The target is bacterial Recombinase A.

Target sequence: MIATLQHSGVSSTPRWNDFGHANELLTLAPGQIAGLSGIPGSGLTRIGLSLLAPYALRGPLVYIDVRGWASPMAAWEMGIEPERFVVVRSNDIVSWGRIVATLLDGVRGVYAEVPTGLRDQVLYRLAALARTKRTPLVLRPVSGKLPSGVAYLNLEAREVLWEGTEAGHGSLTNRRTCLVASGRATRGMVRTIEVEDDGTNDLRVVPHLGARTTGPDMGRIRAG

Starting binder: MLKFIDTDPSGDSKEYEAEYRLKNGKLVEFPLAGKDEDEARRNAERFARVLGAEIVSLRLVED

Modelled complex:
């Protein structure tokens, strides 16, 4: 992602994008690896696909489905053309590493669920290969976290908050996910960001970018 | 339409091994599932398009 971080003909349209820092944590350059962890229902799949969505404009993305939960709706919600999004079902640790390695040679981006029982060395080799091939790789362990040093950016979902549904009106509106970011992307610091998902194709970073109104930065901070 | 490629056999599916030649000339092997050779070949062809590759061979894996 050499000189592309912000200036590929970009206009100044998004006002909250002016706060930049959290948006930088939610980007992934060619060959960088992101690790996602946290409970189901925390929006991690949308977050992971949003990291890869820019690459879908130039070729296919592949999603490695270990748990069997992949849904076509996730790709559509992120604006990825269905013809550029392929799901590969694989839960066999013997073949999984070879499948991912083959894909890193041929596709524009890989989102891979990581099966349990996999040796750490497989992940370190895949990280090195992704860097060499300049293919962005999102890794989501079925359980637990990636070994240290595999990912450039680690995002851990710690809390999920729902807004707009508390009055029993039956309308689901917004999900805020509290992410803890770490790794080389944060230069060794642990940083907390909140991401809001309001059902559109856009994810918003709340603590630095969610203040579109001049209202209070309500509840962006929890004890943590 | 969203495409699914199964790599592990389940139920009455069998395991096949497809060999591909990638655009850079590298040969790779990839497991695929299929109930028979026709289904396995359709899956192999779908994956070849994803990789931008040519199928070199497709064989049934025994044991």
């Amino acid at each position: 992602m050499i000189a592309t971080l912000q200036h590929s003909g970009v206009s100044s349209t998004p006002r909250w994008n002016d706060f930049g820092h959290a948006n930088e944590l939610l980007t992934l350059a060619p060959g960088q690896i992101a690790g996602l962890s946290g409970i189901p229902g925390s929006g991690l799949t949308r977050i992971g696909l949003s990291l890869l969505a820019p690459y879908a404009l130039r070729g296919p993305l592949v999603y490695i489905d270990v748990r069997g939960w992949a849904s076509p709706m996730a790709a559509w919600e992120m604006g990825i053309e269905p013809e550029r999004f392929v799901v590969v079902r694989s839960n066999d640790i013997v073949s999984w590493g070879r499948i991912v390695a083959t894909l890193l040679d041929g596709v524009r981006g890989v989102y891979a669920e990581v099966p349990t029982g996999l040796r750490d060395q497989v992940l370190y080799r895949l990280a090195a290969l992704a860097r060499t091939k300049r293919t962005p790789l999102v890794l989501r362990p079925v359980s637990g976290k990636l070994p240290s040093g595999v990912a450039y950016l680690n995002l851990e979902a710690r809390e999920v908050l729902w807004e707009g549904t508390e009055a029993g009106h039956g309308s689901l509106t917004n999900r805020r996910t509290c992410l803890v970011a770490s790794g080389r992307a944060t230069r060794g610091m642990v940083r907390t960001i909140e991401v809001e998902d309001d059902g559109t194709n856009d994810l918003r970073v709340v603590p630095h970018l969610g203040a579109r109104t001049t209202g209070p930065d309500m509840g962006r901070i929890r004890a943590g | 339409m969203l495409k699914f490629i199964d790599t592990d056999p389940s139920g009455d599916s069998k395991e096949y091994e497809a060999e591909y030649r990638l655009k850079n000339g590298k040969l790779v092997e990839f497991p695929l599932a299929g109930k028979d050779e026709d289904e396995a070949r359709r899956n192999a062809e779908r994956f070849a398009r994803v990789l931008g590759a040519e199928i070199v061979s497709l064989r049934l894996v025994e044991d």

All structures here are computer models, and the effects on binding are predicted from them, not measured.

Problem 1. The first template, or best design so far, is the starting binder, whose Pro31 rests against target Ile99. Could you say whether Pro31Glu improves predicted affinity?

Solution. No, predicted affinity drops, and the template stays. The variant cannot be placed reliably on the target, but a charged carboxylate is plausibly a poor partner for the nonpolar Ile99.

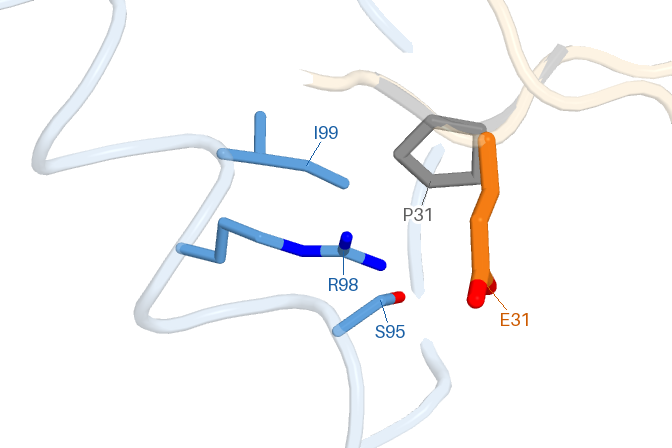
Pro31Glu is overlaid on the template's pose, with the old side chain gray, the new one orange, and target Ser95, Arg98 and Ile99 blue. Throughout, dashed lines are the polar contacts of just the one model drawn; the description keeps to bonds found in a majority of the models.

Problem 2. Binder Lys3 and Ile5 pair through their backbones with the target strand running from Val86 to Arg89, and touch its valines. Binder Glu17 forms a salt bridge with target Arg98, while Phe30 lies against target Ile99 and Thr102. Does Lys3Val/Ile5Tyr/Glu17Asp/Phe30Tyr favour binding or disfavour it?

Solution. It is predicted to disfavour binding and is dropped. No dependable pose emerges, so contacts cannot identify a culprit. The tyrosines may fit poorly, or the shorter aspartate may miss Arg98.

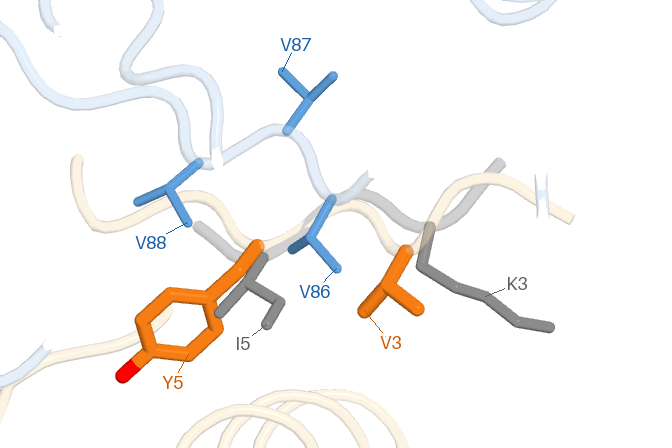
Ile5Tyr and Lys3Val appear with target Val86, Val87 and Val88.

Problem 3. Binder Leu2 touches target Pro72, Phe85 and Val87. Along the paired strands, binder Lys3 meets target Val86, and Phe4 meets target Val87 and Arg89. Does the Leu2Thr/Lys3Met/Phe4Ile variant lose affinity?

Solution. No, it gains predicted affinity and becomes the template. Thr2 nestles against target Pro72, Trp76 and Phe85, hydrogen bonding to Trp76 and the backbone of Pro82. Met3 and Ile4 keep their predecessors' partners. Threonine's ability to pack and hydrogen bond at once is a likely reason, although the trial does not isolate it.

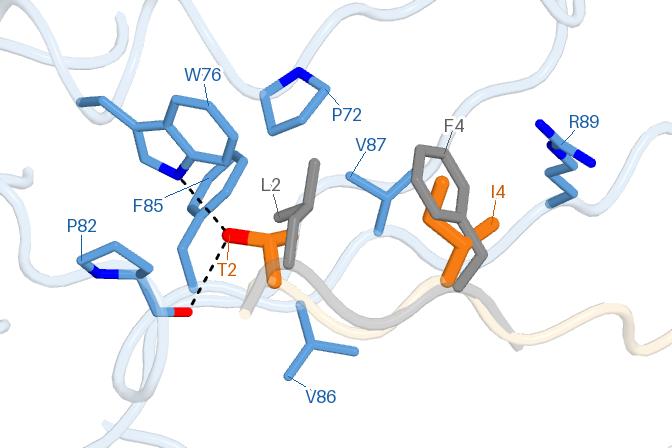
Leu2Thr and Phe4Ile are shown with target Pro72, Trp76, Pro82, Phe85, Val87 and Arg89.

Problem 4. Glu29, in the binder's third strand, makes a backbone hydrogen bond to target Thr102. Determine whether binding rises after Glu29Ser.

Solution. No, predicted binding stays about flat, and the template is unchanged. Ser29 bonds to target Arg98 instead, again through its backbone, which may be why the side chain matters little.

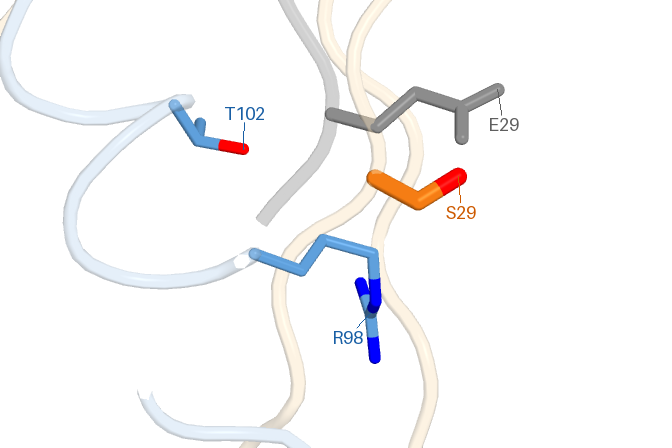
Glu29Ser is drawn beside target Arg98 and Thr102.

Problem 5. Binder Met3 contacts target Val86, Leu22 grazes target Asp105 and Gly106, and Val50, in the binder's helix, meets target Pro60 and Val86. Should Met3Lys/Leu22Ile/Val50Ile bind worse than the template?

Solution. Yes, it is predicted to bind far worse and is set aside. Without a trustworthy pose, the cause is unclear. Two substitutions look conservative and the third restores a starting residue, so chemical resemblance is no guarantee.

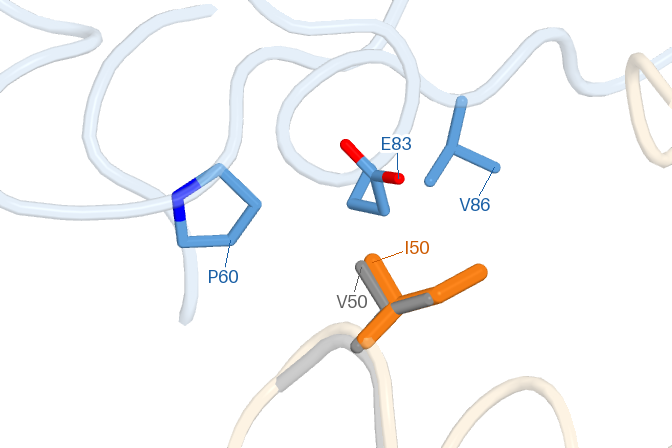
Val50Ile is overlaid on the template's pose near target Pro60, Glu83 and Val86.

Problem 6. Thr7, just past the binder's first strand, touches target Ile99 and hydrogen bonds to the backbone of target Arg89 through both its backbone and its side chain. Explain what Thr7Gln does to binding.

Solution. It impairs predicted binding, so Thr7 stays. Gln7 lies against target Val88, Ser90 and Ile99 and keeps the backbone pairing, but loses the side-chain bond. The salt bridge from binder Glu17 to target Arg98 also disappears. Threonine's short reach probably places a hydroxyl where glutamine cannot put its amide.

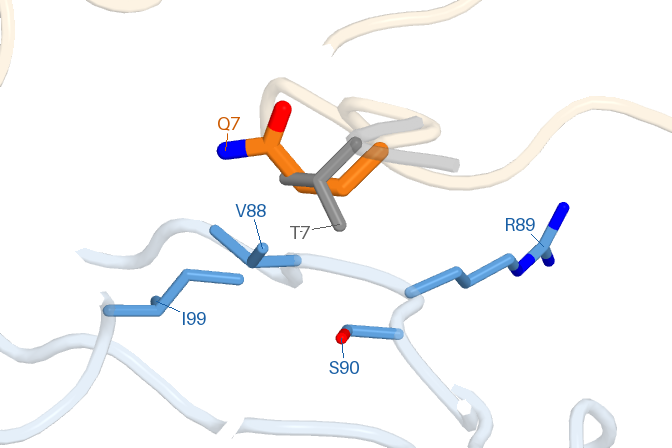
Thr7Gln appears with target Val88, Arg89, Ser90 and Ile99.

Problem 7. Binder Asp8 hydrogen bonds to the backbone of target Asn91 and sits near the like-charged Asp92. Leu22, in the binder's second strand, only brushes target Asp105 and Gly106. Could you tell me whether Asp8Asn/Leu22Arg improves affinity?

Solution. Yes, predicted affinity improves, and both substitutions are carried forward. Asn8 keeps the old bond, adds another to target Asn91 and touches Ser90. Arg22 forms a salt bridge with target Asp105 and bonds to the backbones of Thr102 and Asp105. Removing a repulsion and adding an attraction could each help at these acidic sites.

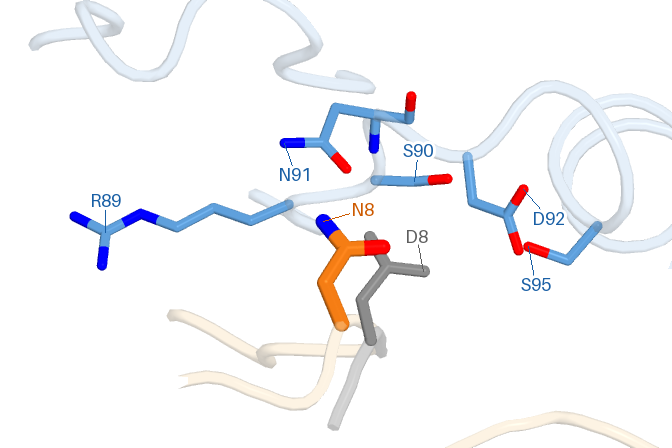
Asp8Asn is shown with target Ser90, Asn91 and Asp92.

Problem 8. Binder Arg22 pairs with target Asp105, and binder Phe30 contacts target Val88, Ile99 and Thr102. Does Arg22Asp/Phe30Tyr favour binding or disfavour it?

Solution. It strongly disfavours predicted binding, and the template stands. Asp22 replaces the salt bridge with a like charge beside Asp105. Tyr30 hydrogen bonds to target Thr102 and the backbones of Ile99 and Leu103, but leaves Val88. Repulsion is a plausible cause, though burying tyrosine's hydroxyl may also cost more than its bonds repay.

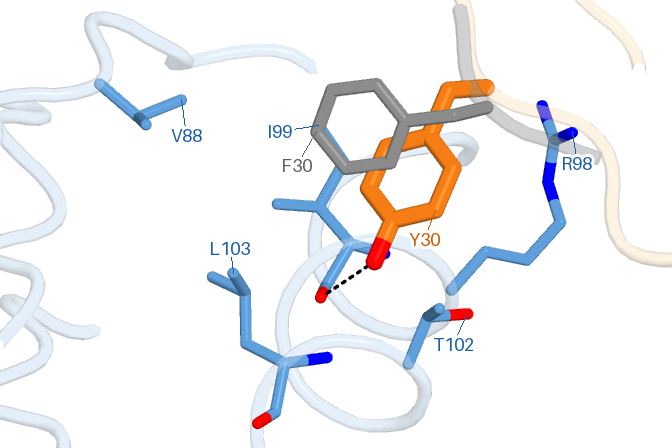
Phe30Tyr is drawn among target Val88, Ile99, Thr102 and Leu103.

Problem 9. The ring of Phe30, in the binder's third strand, spans target Val88 and the helical Ile99 and Thr102. Does the Phe30Leu variant lose affinity?

Solution. No, it gains computed affinity and is the new template. Leu30 lies along target Arg98, Ile99 and Thr102, while binder Ile5 picks up target Val88 and binder Pro31 reaches target Ser95. A smaller, still hydrophobic side chain seems to let its neighbours settle more closely.

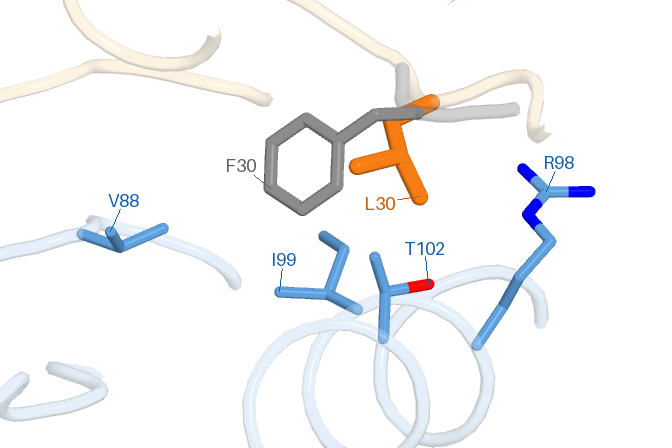
Phe30Leu appears with target Val88, Arg98, Ile99 and Thr102.

Problem 10. Binder Ile5 touches target Val88 within the strand pairing, and binder Pro31 rests on target Ser95 and Ile99. Determine whether binding rises after Ile5Phe/Pro31Trp.

Solution. No, predicted binding falls sharply, and neither substitution is kept. Phe5 retains the pairing and adds target Val86, while Trp31 leaves Ile99 and contacts target Val94, Ser95 and Arg98. Binder Asp6 loses its salt bridge to target Arg89, and binder Met3 and Glu29 lose contacts too. The added bulk, at either position or both, probably disturbs the surrounding fit.

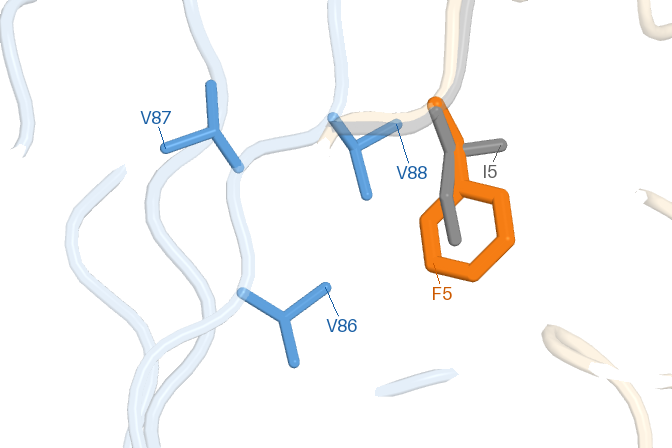
Ile5Phe is shown against target Val86, Val87 and Val88.

Problem 11. Binder Met1 skims target Pro82 and Glu83, and binder Tyr16 has no consistent target partner. The backbone of binder Glu29 now bonds to target Arg98, and Leu51, just past the binder's helix, touches target Thr102. Should Met1Gly/Tyr16Trp/Glu29Ser/Leu51Pro bind worse than the template?

Solution. No, it is expected to bind better, and all four substitutions enter the template. Pro51 meets target Thr102 and Leu103, while the other three positions behave as before. Nearby, binder Phe47 gains target Ile99, though Arg22 loses its bonds to the target backbone. Proline may adjust the packing against the target helix, but cannot be credited alone.

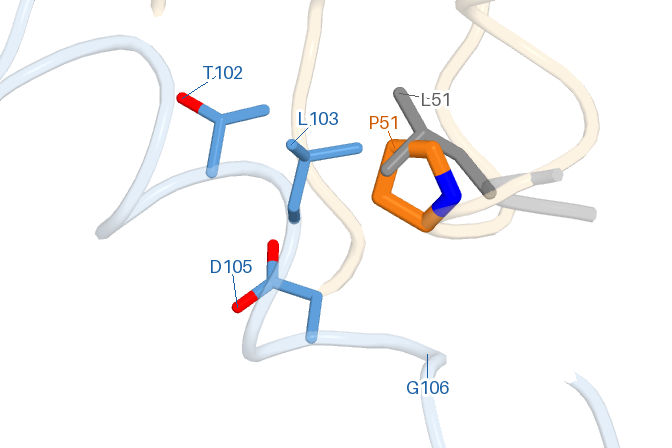
Leu51Pro is drawn with target Thr102, Leu103, Asp105 and Gly106.

Problem 12. Binder Lys23 hydrogen bonds to the backbone of target Asp105. Binder Leu30 covers target Arg98, Ile99 and Thr102, and Phe47 covers target Ile99, Thr102 and Leu103. Explain what Lys23Ile/Leu30Val/Phe47Leu does to binding.

Solution. It impairs modelled binding and is discarded. Ile23 touches Asp105 without the hydrogen bond, Val30 reaches only Ile99, and Leu47 only Leu103. Thinner coverage of the target helix and the lost bond may both contribute.

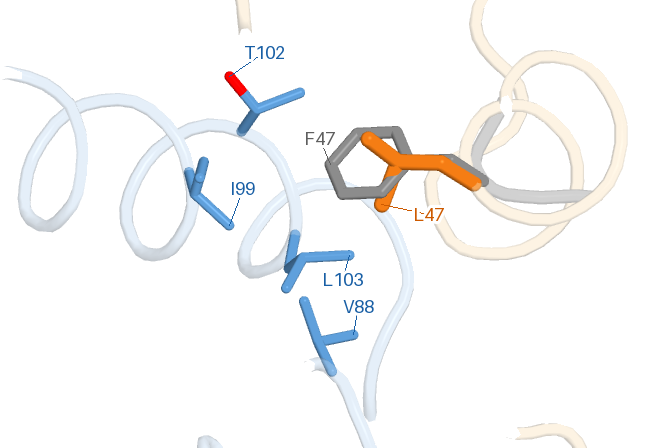
Phe47Leu appears with target Val88, Ile99, Thr102 and Leu103.

Problem 13. Binder Arg22 touches target Thr102 and pairs with Asp105, binder Val28 meets target Arg98, and binder Phe47 lies on the same target helix. Could you say whether Arg22Glu/Val28Thr/Phe47Leu improves affinity?

Solution. No, predicted affinity drops steeply, leaving the template in place. The pose is too uncertain to read. An acid facing Asp105 would echo trial 8, and a smaller residue 47 would echo trial 12, but neither explanation is tested separately.

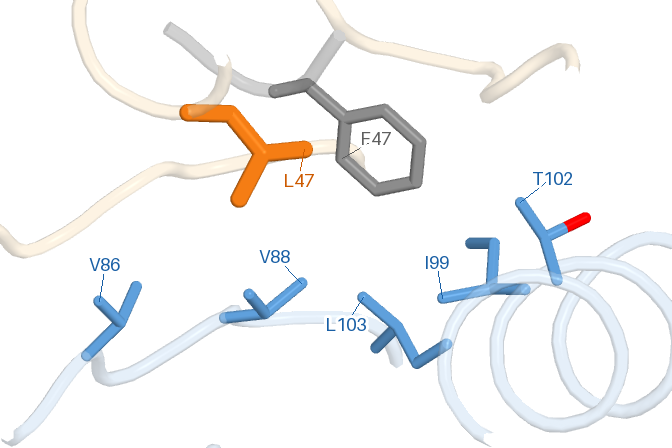
Phe47Leu is shown near target Val86, Val88, Ile99, Thr102 and Leu103.

Problem 14. Asn24, in a binder loop, makes no lasting contact with the target. Does Asn24Ser favour binding or disfavour it?

Solution. It disfavours predicted binding, so Asn24 remains. Ser24 grazes target Asp105 and Lys133, and binder Pro31 slips off target Ile99. These contacts do not clearly explain the result. Asparagine often suits tight turns and may support the loop's shape.

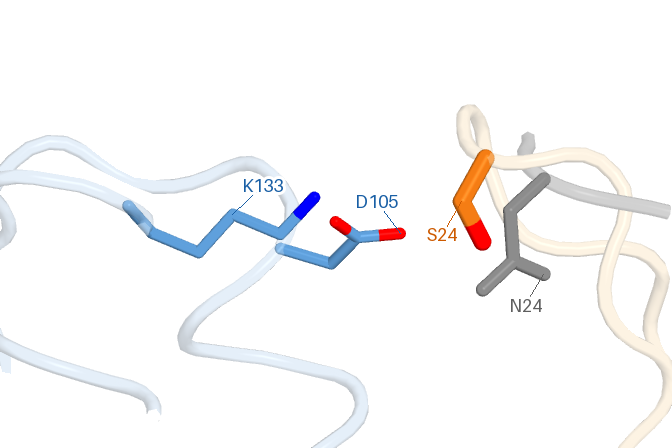
Asn24Ser is drawn beside target Asp105 and Lys133.

Problem 15. Binder Thr2 hydrogen bonds to target Trp76 and Pro82, and Asn8 to target Asn91. Binder Arg22 engages target Thr102 and Asp105, and Pro51 touches target Thr102 and Leu103. Does the Thr2Pro/Asn8Asp/Arg22Lys/Pro51Leu variant lose affinity?

Solution. Yes, predicted affinity is lost, and the template is retained. Pro2 preserves the packing but neither hydrogen bond. Asp8 bonds to the backbones of target Ser90 and Asn91, Lys22 keeps only the salt bridge, and Leu51 keeps proline's partners. Losing the hydroxyl at position 2 and restoring an acid at position 8 are both reasonable suspects.

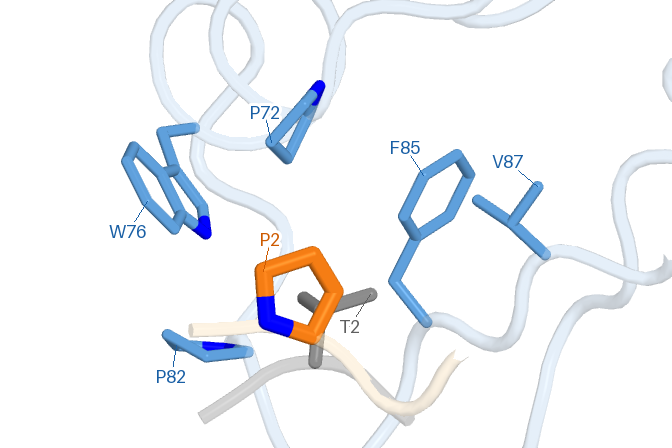
Thr2Pro appears with target Pro72, Trp76, Pro82 and Phe85.

Problem 16. Tyr20 and Leu32, in the binder's second and third strands, have no regular contact with the target. Determine whether binding rises after Tyr20Leu/Leu32Ala.

Solution. No, predicted binding falls greatly, and the variant is dropped. It has no reliable pose, and interface contacts offer no explanation. The smaller side chains may weaken the binder's own fold.

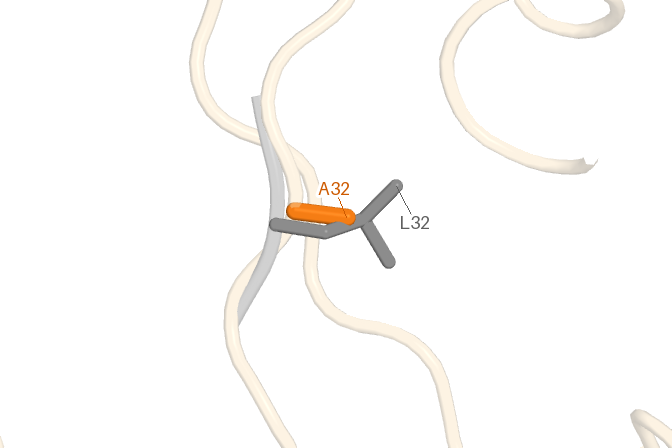
Leu32Ala is overlaid on the template's pose, with no target residue near enough to draw.

The best design overall comes from trial 11 and is predicted to bind far better than the start, with a confidently modelled interface. It carries Met1Gly/Leu2Thr/Lys3Met/Phe4Ile/Asp8Asn/Tyr16Trp/Leu22Arg/Glu29Ser/Phe30Leu/Leu51Pro.

Final binder: GTMIIDTNPSGDSKEWEAEYRRKNGKLVSLPLAGKDEDEARRNAERFARVPGAEIVSLRLVED

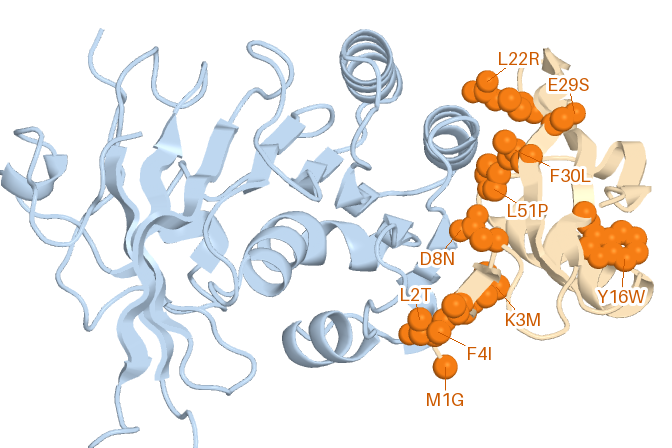
The final complex shows the target in pale blue and the binder in pale orange, with side chains that differ from the start as orange spheres.

The predictions favour a binder whose residues 3, 5 and 7 pair with the backbone of target Val87 and Arg89, with nonaromatic hydrophobic side chains at positions 3 to 5 and Asp6 opposite Arg89. Small, neutral polar residues suit the ends of this binder strand: Thr2 by target Trp76, Thr7 by target Arg89, and Asn8 by target Asn91.

Against the target helix around Ile99, Thr102 and Leu103, they favour closely sized nonpolar residues: binder Leu30, the one gain traced to a single substitution, together with Pro31, Phe47, Val50 and Pro51. Binder position 22 does best with arginine facing target Asp105.

They weigh against acids at binder positions 8, 22 and 31, aromatic bulk at 5, 30 and 31, glutamine at 7, serine at 24, and shrinking Leu30, Phe47 or the off-interface Tyr20 and Leu32. Many of these cautions come from combined substitutions and are less certain for any one position.